An uncharged patch of protein has to be recognized through shape, buried nonpolar surface and hydrogen bonds that repay the cost of displacing water. That was the problem posed by this site on a bacterial FeS cluster biogenesis domain-containing protein, where a largely polar helix lay beside strands rich in hydrophobic side chains. The binder was an antibody Fv. All structures and binding effects described here were predicted by computation, and none was measured.

Target sequence: MIEVTETAAQAVMTSAASNECEGMALRIAARREADSGIQYQMGFDDPREGDAAFESNGVTVVVDPLSRPLLNGLVLDFGELEGVVQFVFINPNDSQG

Starting design: VH: QVQLVQSGAEVKKPGSSVKVSCKASGGSFKNLAISWVRQAPGQGLEWMGWIILIGGTANYAQKFQGRVIITADESSNTAYMELNSLKSEDTAVYYCAKTKFGFDLNTGALINFYFDIWGQGTMVTVSS VL: DIVLTQTPLSLPVSLGDQASISCRSSQSLLDSNGNTNLHWYLQKPGQSPKLLIYKVSNRASGVPDRFSGSGSGTDFTLKISRVEAEDLGVYFCSQGLDQSSITFGAGTKLELK

Folding the sequences together gives this model.
């Protein structure tokens, strides 16, 4: 289960409109780093065979099979972190938070 | 088509404050972000900050940090820019502009800002 | 802050001329997504700025195809193939690479000889 907060969903949709990506899914990918953290990537993409799909606040998130175990229970939030307005990955599987 | 309509011209004394409004109307205006940009007479354009109307997340140019407050009323689709401690150098036309952006694929930070629709401008004159 | 240097600052033309405006950035405007963050605006006399070109070469809605943008890295050009009276005004390049430092060039005034 992956959730997107209302504020994150609005930021995703604003960015999609800005980049001619309306109606596309948001792909979130994850890899375990050697020293305990998770590295994320996200972008607009079309669903592919084998993806898990999650709908939250009007955003469709797609996750490939290799990323899925690392992203279970993720909440994608949006706000200021360390002086930078950004998407924030709140992930119970991540030792870094 | 989204349109941005700003409040009327203002004449202010040094040391006072001004608050300019920018109301989005017409078309679909979900997922709206607004920037404030000013232009002193005969001068170029100077970006002041932006806000995402839903949730009120904002960021400011370093030059204006501490003097400008950008807020939003999401129920009325209106953004506000308040500039404090006015000086004669703040005499300018103040524009709001609909803001487009992306995000960094690796960090999620907002990047790539540009402005597709501009308000009509609000002249603010600061004189003693 | 990223400095954008426009040349020329004033560009006298006759109607029907080709016009070319340069914008040079103090650093690369390429982001990690592969987009180049250079945009062009036109401000006609007494009017608000209007978006002409975004991300180097994409014409905004309603912008005639006589306007074209090109460039990469730090060097960018706006071209007008046949200047019309409605094209007169001040052209600004802009970059928005960083959320806290959006900057504009000083402007190029396109005016009749």
């Amino acid at each position: 289960m992956i959730e997107v907060t209302e504020t994150a969903a609005q930021a995703v949709m604003t960015s999609a409109a800005s980049n001619e990506c309306e109606g596309m899914a948001l792909r979130i990918a994850a890899r375990r780093e050697a020293d305990s953290g998770i590295q994320y990537q996200m972008g607009f993409d079309d669903p592919r065979e084998g993806d898990a799909a999650f709908e939250s606040n009007g955003v469709t998130v797609v996750v490939d099979p290799l990323s899925r175990p690392l992203l279970n229970g993720l909440v994608l939030d949006f706000g200021e972190l360390e002086g930078v307005v950004q998407f924030v990955f709140i992930n119970p599987n991540d030792s870094q938070g | 088509q989204v349109q941005l309509v700003q409040s009327g011209a203002e004449v202010k004394k040094p040391g006072s404050s001004v608050k300019v409004s920018c109301k989005a109307s017409g078309g679909s205006f979900k997922n709206l972000a607004i920037s404030w940009v000013r232009q002193a007479p005969g001068q170029g354009l100077e970006w002041m900050g932006w806000i995402i109307l839903i949730g009120g997340t904002a960021n400011y140019a370093q030059k204006f940090q501490g003097r400008v407050i950008i807020t939003a009323d999401e129920s009325s689709n209106t953004a506000y820019m308040e500039l404090n401690s006015l000086k004669s150098e703040d005499t300018a036309v103040y524009y709001c502009a609909k803001t487009k952006f992306g995000f960094d694929l690796n960090t999620g930070a907002l990047i790539n800002f540009y402005f597709d629709i501009w308000g009509q401008g609000t002249m603010v004159t600061v004189s003693s | 802050d990223i400095v954008l240097t426009q040349t020329p600052l004033s560009l006298p033309v006759s109607l029907g001329d080709q016009a070319s405006i340069s914008c040079r950035s103090s650093q690369s405007l390429l982001d990690s997504n592969g987009n180049t963050n250079l945009h062009w605006y036109l401000q006609k006399p007494g009017q608000s700025p209007k978006l002409l070109i975004y991300k180097v070469s994409n014409r905004a809605s309603g912008v005639p195809d006589r306007f074209s943008g090109s460039g990469s890295g730090t060097d960018f050009t706006l071209k007008i193939s046949r200047v019309e009276a409605e094209d007169l005004g001040v052209y600004f390049c802009s970059q928005g690479l960083d959320q806290s430092s959006i900057t504009f060039g000083a402007g190029t005034k396109l005016e009749l000889k």

Binder residues are marked HC (heavy chain) or LC (light chain), and unmarked residues belong to the target. Numbering runs sequentially along each chain, without an antibody numbering scheme. Each variant was made from, and compared with, the best design so far, called the working design.

## Variant 1: HC G55E + HC F103K

HC G55, in CDR-H2, had no consistent target contact, while HC F103, in CDR-H3, lay against S15, M42, G43, F44 and F87. With both substitutions, the complex was predicted to be far less stable. No reliable binding arrangement emerged. Putting a charge in a mostly nonpolar pocket was the likely problem, although the glutamate may have contributed.

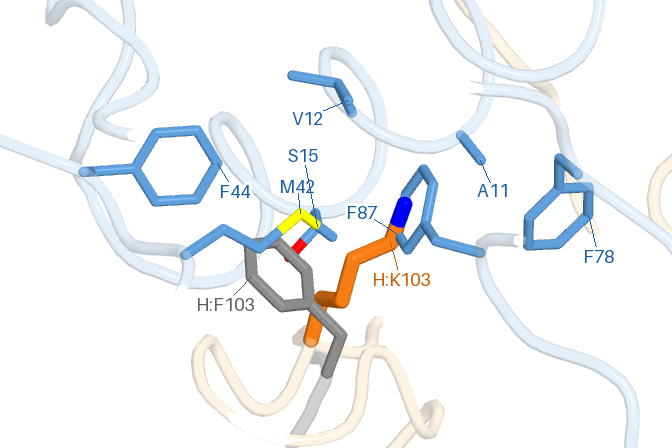
HC F103K, overlaid on the earlier design's pose near M42, F44 and F87, with the old side chain gray, the new one orange and target residues blue. These views use one predicted model apiece and draw its polar contacts as dashes; the discussion ignores those that don't recur across predictions.

## Variant 2: HC F101M + HC L105I

In CDR-H3, HC F101 touched T14 and S15 and made backbone hydrogen bonds to S18 and N19; HC L105 bonded backbone to backbone with M42. Following these substitutions, predicted binding was enhanced, and this became the working design. The hydrogen bonds survived, and the methionine touched T14 but no longer S15. A flexible side chain may have suited the helix better, but the contacts showed no obvious gain.

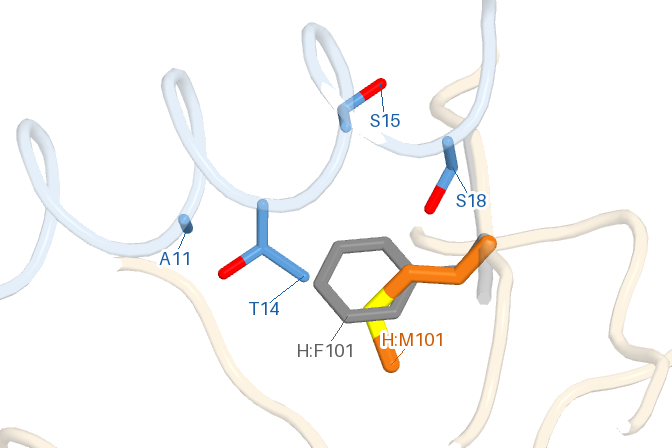
HC F101M beside T14, S15 and S18.

## Variant 3: HC N106D + HC A109I

HC N106 hydrogen-bonded to Q41, and HC A109 only grazed V84, V85 and Q86. Under this pair, computed affinity held roughly steady, so the working design stood. Aspartate kept the Q41 bond, and isoleucine rested against V84 and Q86. However, LC Q99 lost contact with V84, so one contact may simply have replaced another.

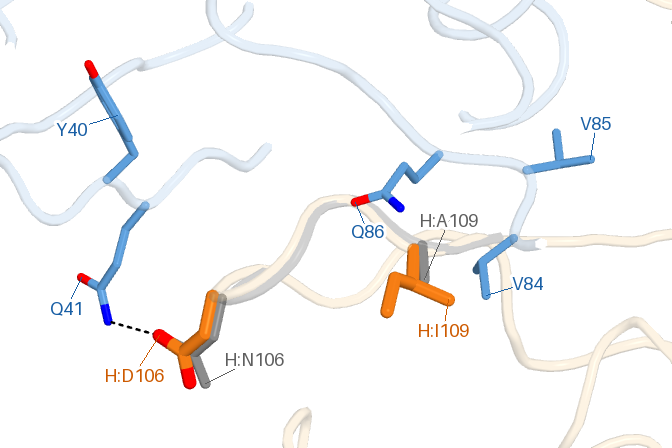
HC N106D + HC A109I near Q41, V84 and Q86.

## Variant 4: HC F103W + HC L110M

HC F103 occupied its pocket, while HC L110 covered F78 and V85 and paired with the V85 backbone. The predicted verdict was about neutral for binding, and neither substitution was kept. Tryptophan reached V12 and L26 and bonded to the M42 backbone, and methionine preserved the leucine's contacts. The pocket apparently accepted a larger aromatic ring, though gains may have been offset by losses such as the bond from LC K55 to N19.

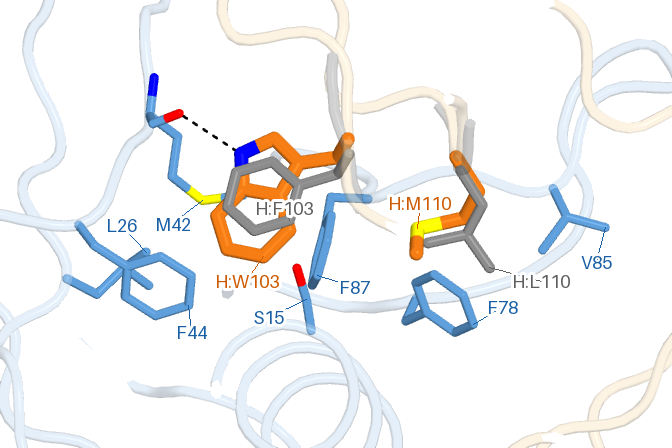
HC F103W + HC L110M among L26, M42, F78, V85 and F87.

## Variant 5: HC L32I + HC A109L

HC L32, in CDR-H1, brushed T14, and HC A109 lightly touched V84 through Q86. Once the binder acquired both substitutions, the modelled complex was less stable. HC I32 remained peripheral and HC L109 met Q86, but the backbone bonds from HC L110 to V85 and HC N31 to T14 disappeared. Since isoleucine had been tolerated at HC 109, any harm there probably came from shape more than size.

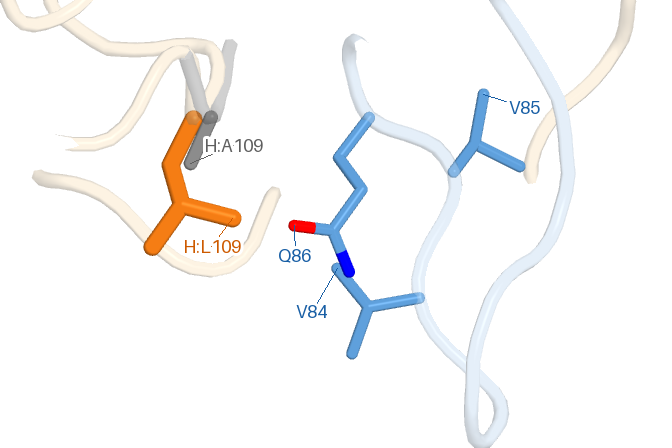
HC A109L beside V84, V85 and Q86.

## Variant 6: HC I54S + HC I105R

HC I54 leaned on Q10, and HC I105 held the backbone bond with M42. After these substitutions, predicted binding was stronger, and both were carried forward. Serine hydrogen-bonded to Q10, plausibly a better match for an amide than a hydrocarbon had been. Arginine kept the M42 bond and formed no salt bridge, while LC K55 lost its bond to N19. Neither substitution could be credited alone.

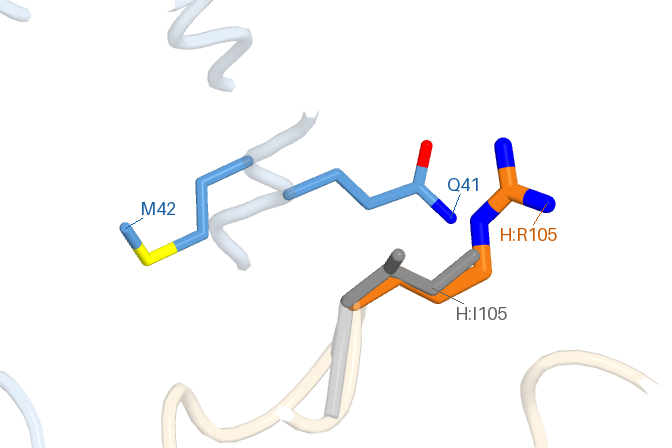
HC I105R near Q41 and M42.

## Variant 7: HC S54E + HC G108D

HC S54 bonded to Q10, and HC G108 paired with the F87 backbone. Under these substitutions, expected affinity dropped sharply. Glutamate touched Q10 without a hydrogen bond; aspartate kept the backbone pairing but pressed against Q86 and F87. HC L110 lost its hold on V85, and HC N31 its bond to T14. Partly burying carboxylates without positive partners was probably costly.

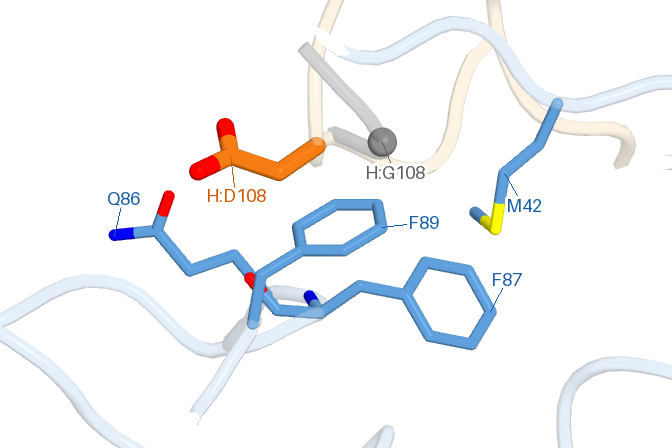
HC G108D near M42, Q86, F87 and F89.

## Variant 8: HC I52F + HC L53A

In the working design, HC I52 only skimmed A11 and T14, and HC L53 made no lasting target contact. This variant was judged stabilizing in the prediction and became the working design. Phenylalanine spanned Q10, A11, T14 and F78, while alanine stayed clear of the target. The ring likely filled space between helix and strand, outweighing the T14 interactions lost by HC N31 and HC M101, though the alanine may have helped indirectly.

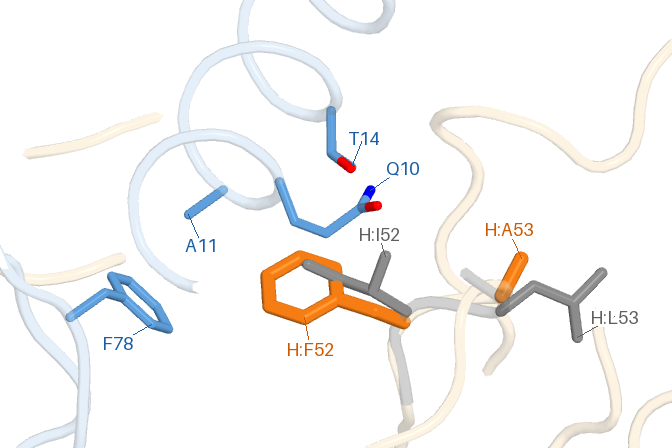
HC I52F + HC L53A with Q10, A11, T14 and F78.

## Variant 9: HC K100Q + HC F103L

HC K100 rested on S18, and HC F103 still filled the pocket around M42, F44 and F87. With this pair in place, the complex was computed to be much less stable. Glutamine added a hydrogen bond to S18, and leucine still reached M42, F44 and F87. Yet the backbone bonds from HC G108 to F87 and HC L110 to V85 both vanished. A smaller, nonaromatic anchor may have let the loop shift.

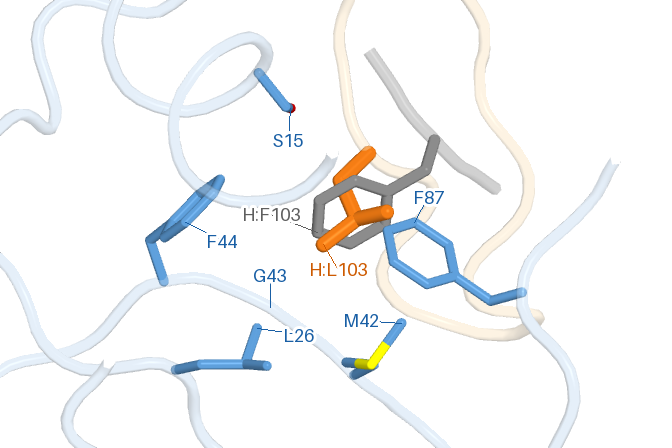
HC F103L among S15, M42, F44 and F87.

## Variant 10: HC N31V + HC A33E

These CDR-H1 residues faced the helix, with HC N31 against M13 and HC A33 just reaching T14. Following the substitutions, modelled binding was greatly reduced. Valine kept the M13 contact and made a backbone bond to T14, glutamate hardly engaged the target, and HC F52 lost Q10. These small shifts did not explain so large a decline, though an unpaired charge was one possible cause.

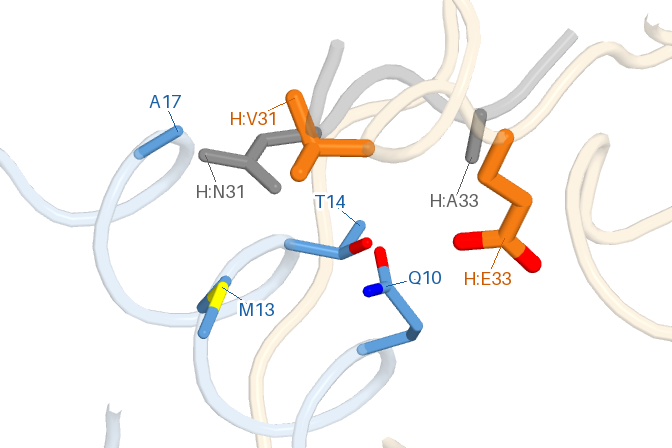
HC N31V + HC A33E near M13, T14 and A17.

## Variant 11: HC L32Q + HC T107N

HC L32 had only slight contact with T14, as did HC T107 with Q86 and F87. Predicted affinity stayed about level, and the working design was retained. Both new amides remained at the fringe, with glutamine also brushing A17. Neither seemed close enough to matter.

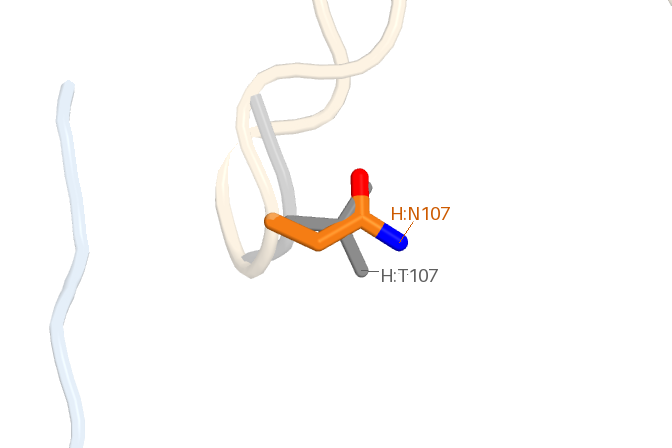
HC T107N, with no target residue close enough to be drawn.

## Variant 12: HC F52D + HC F103V

HC F52 bridged the helix and F78, and HC F103 sat in the pocket. The computed verdict was strongly destabilizing for binding. Aspartate scarcely reached Q10 and T14, and valine retained only M42 and F87. The bonds from HC S54 to Q10 and HC M101 to S18 were also lost. Removing both rings probably left too little buried nonpolar surface, though their shares could not be separated.

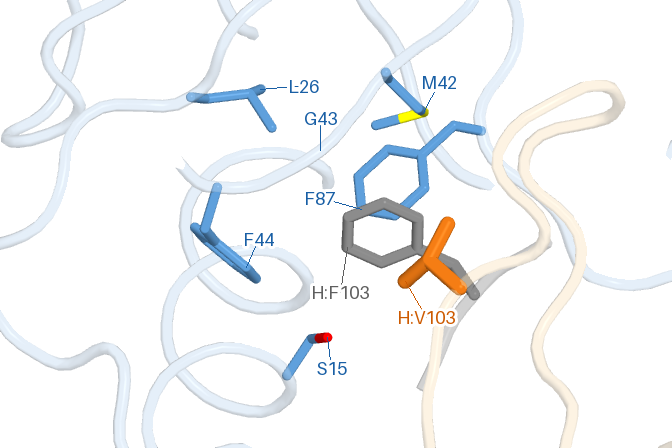
HC F103V among S15, M42, F44 and F87.

## Variant 13: HC N106G + HC L110M

HC N106 bonded to Q41, and HC L110 lay over F78 and V85. With both substitutions, the complex was expected to be about as stable as before, and they were set aside. Glycine gave up the Q41 bond and merely grazed Y40, while methionine again reproduced the leucine's contacts. The Q41 bond therefore seemed dispensable, perhaps because water could replace it.

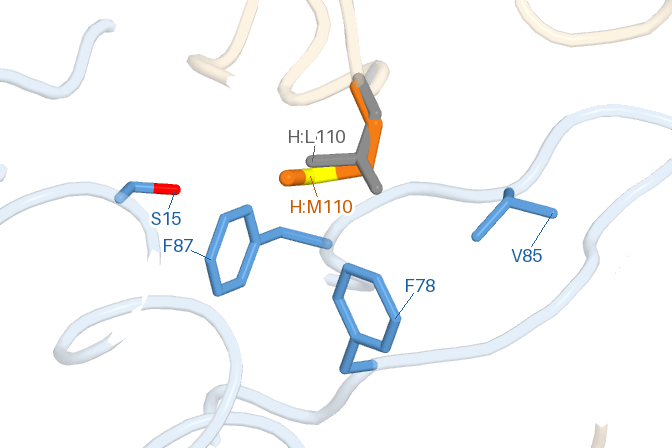
HC L110M beside F78, V85 and F87.

## Variant 14: HC M101W + LC Q99Y

HC M101 made backbone bonds to S18 and N19, while LC Q99, in CDR-L3, touched V85 and bonded to its backbone. After these substitutions, predicted binding was far weaker. Tryptophan spread across A11, T14, S15 and F87 but lost the S18 bond; tyrosine kept the V85 bond and added V84. HC L110 again lost its backbone pairing, suggesting that the added bulk displaced CDR-H3.

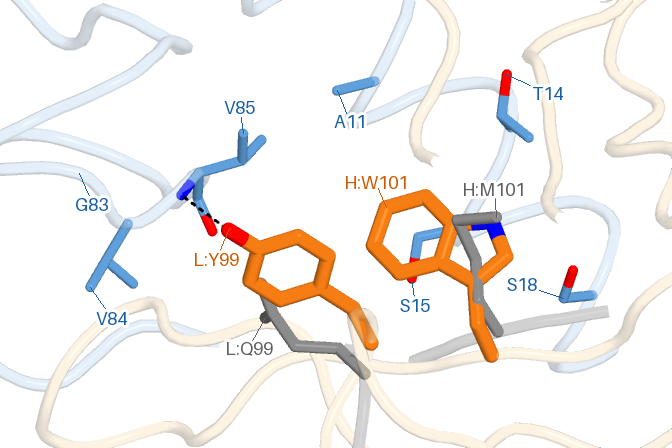
HC M101W + LC Q99Y near T14, S15, V84 and V85.

## Variant 15: HC K100R + HC G108T

HC K100 touched S18, and HC G108 paired with the F87 backbone. Under this pair, computed affinity hardly moved, so the working design stood. Arginine bonded to the S18 backbone and formed a salt bridge with E20. Threonine kept the pairing, added a bond to F87 and touched M42 and F89. The new contacts may only have repaid the cost of shedding water and ordering side chains.

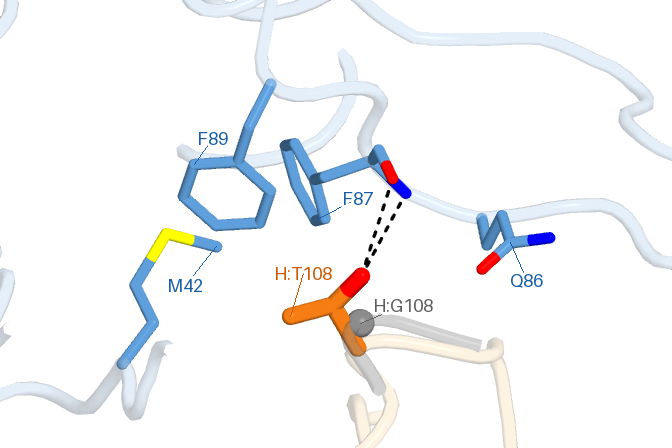
HC G108T near M42, F87 and F89.

## What the predictions favored

The best design was variant 8, predicted to bind far better than the start through a confidently modelled interface. It carried HC I52F + HC L53A + HC I54S + HC F101M + HC L105R.

Final design: VH: QVQLVQSGAEVKKPGSSVKVSCKASGGSFKNLAISWVRQAPGQGLEWMGWIFASGGTANYAQKFQGRVIITADESSNTAYMELNSLKSEDTAVYYCAKTKMGFDRNTGALINFYFDIWGQGTMVTVSS VL: DIVLTQTPLSLPVSLGDQASISCRSSQSLLDSNGNTNLHWYLQKPGQSPKLLIYKVSNRASGVPDRFSGSGSGTDFTLKISRVEAEDLGVYFCSQGLDQSSITFGAGTKLELK

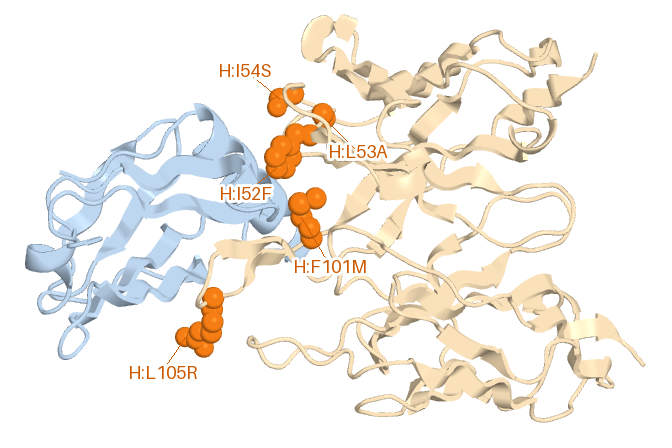
The whole final complex, with the target pale blue, the binder pale orange and side chains that differ from the start as orange spheres.

Because substitutions came in pairs, the preferences at single positions remained inferences. The predictions favored an aromatic anchor at HC 103, either phenylalanine or tryptophan, against M42, F44 and F87, and phenylalanine at HC 52 between the helix and F78. Along the helix, they favored a small hydrogen-bonding side chain at HC 54 for Q10 and methionine over larger rings at HC 101.

Backbone bonds from HC 105, HC 108 and HC 110 held CDR-H3 to M42, F87 and V85. Leucine or methionine served at HC 110, supported at V85 by LC Q99, and every variant seen to lose the HC 110 backbone bond had weaker predicted binding. HC 106 and HC 107 appeared more forgiving.

The changes to avoid were a smaller or charged residue at HC 103, extra bulk that disturbed the backbone pairing, and new carboxylates in CDR-H1, in CDR-H2 or at HC 108.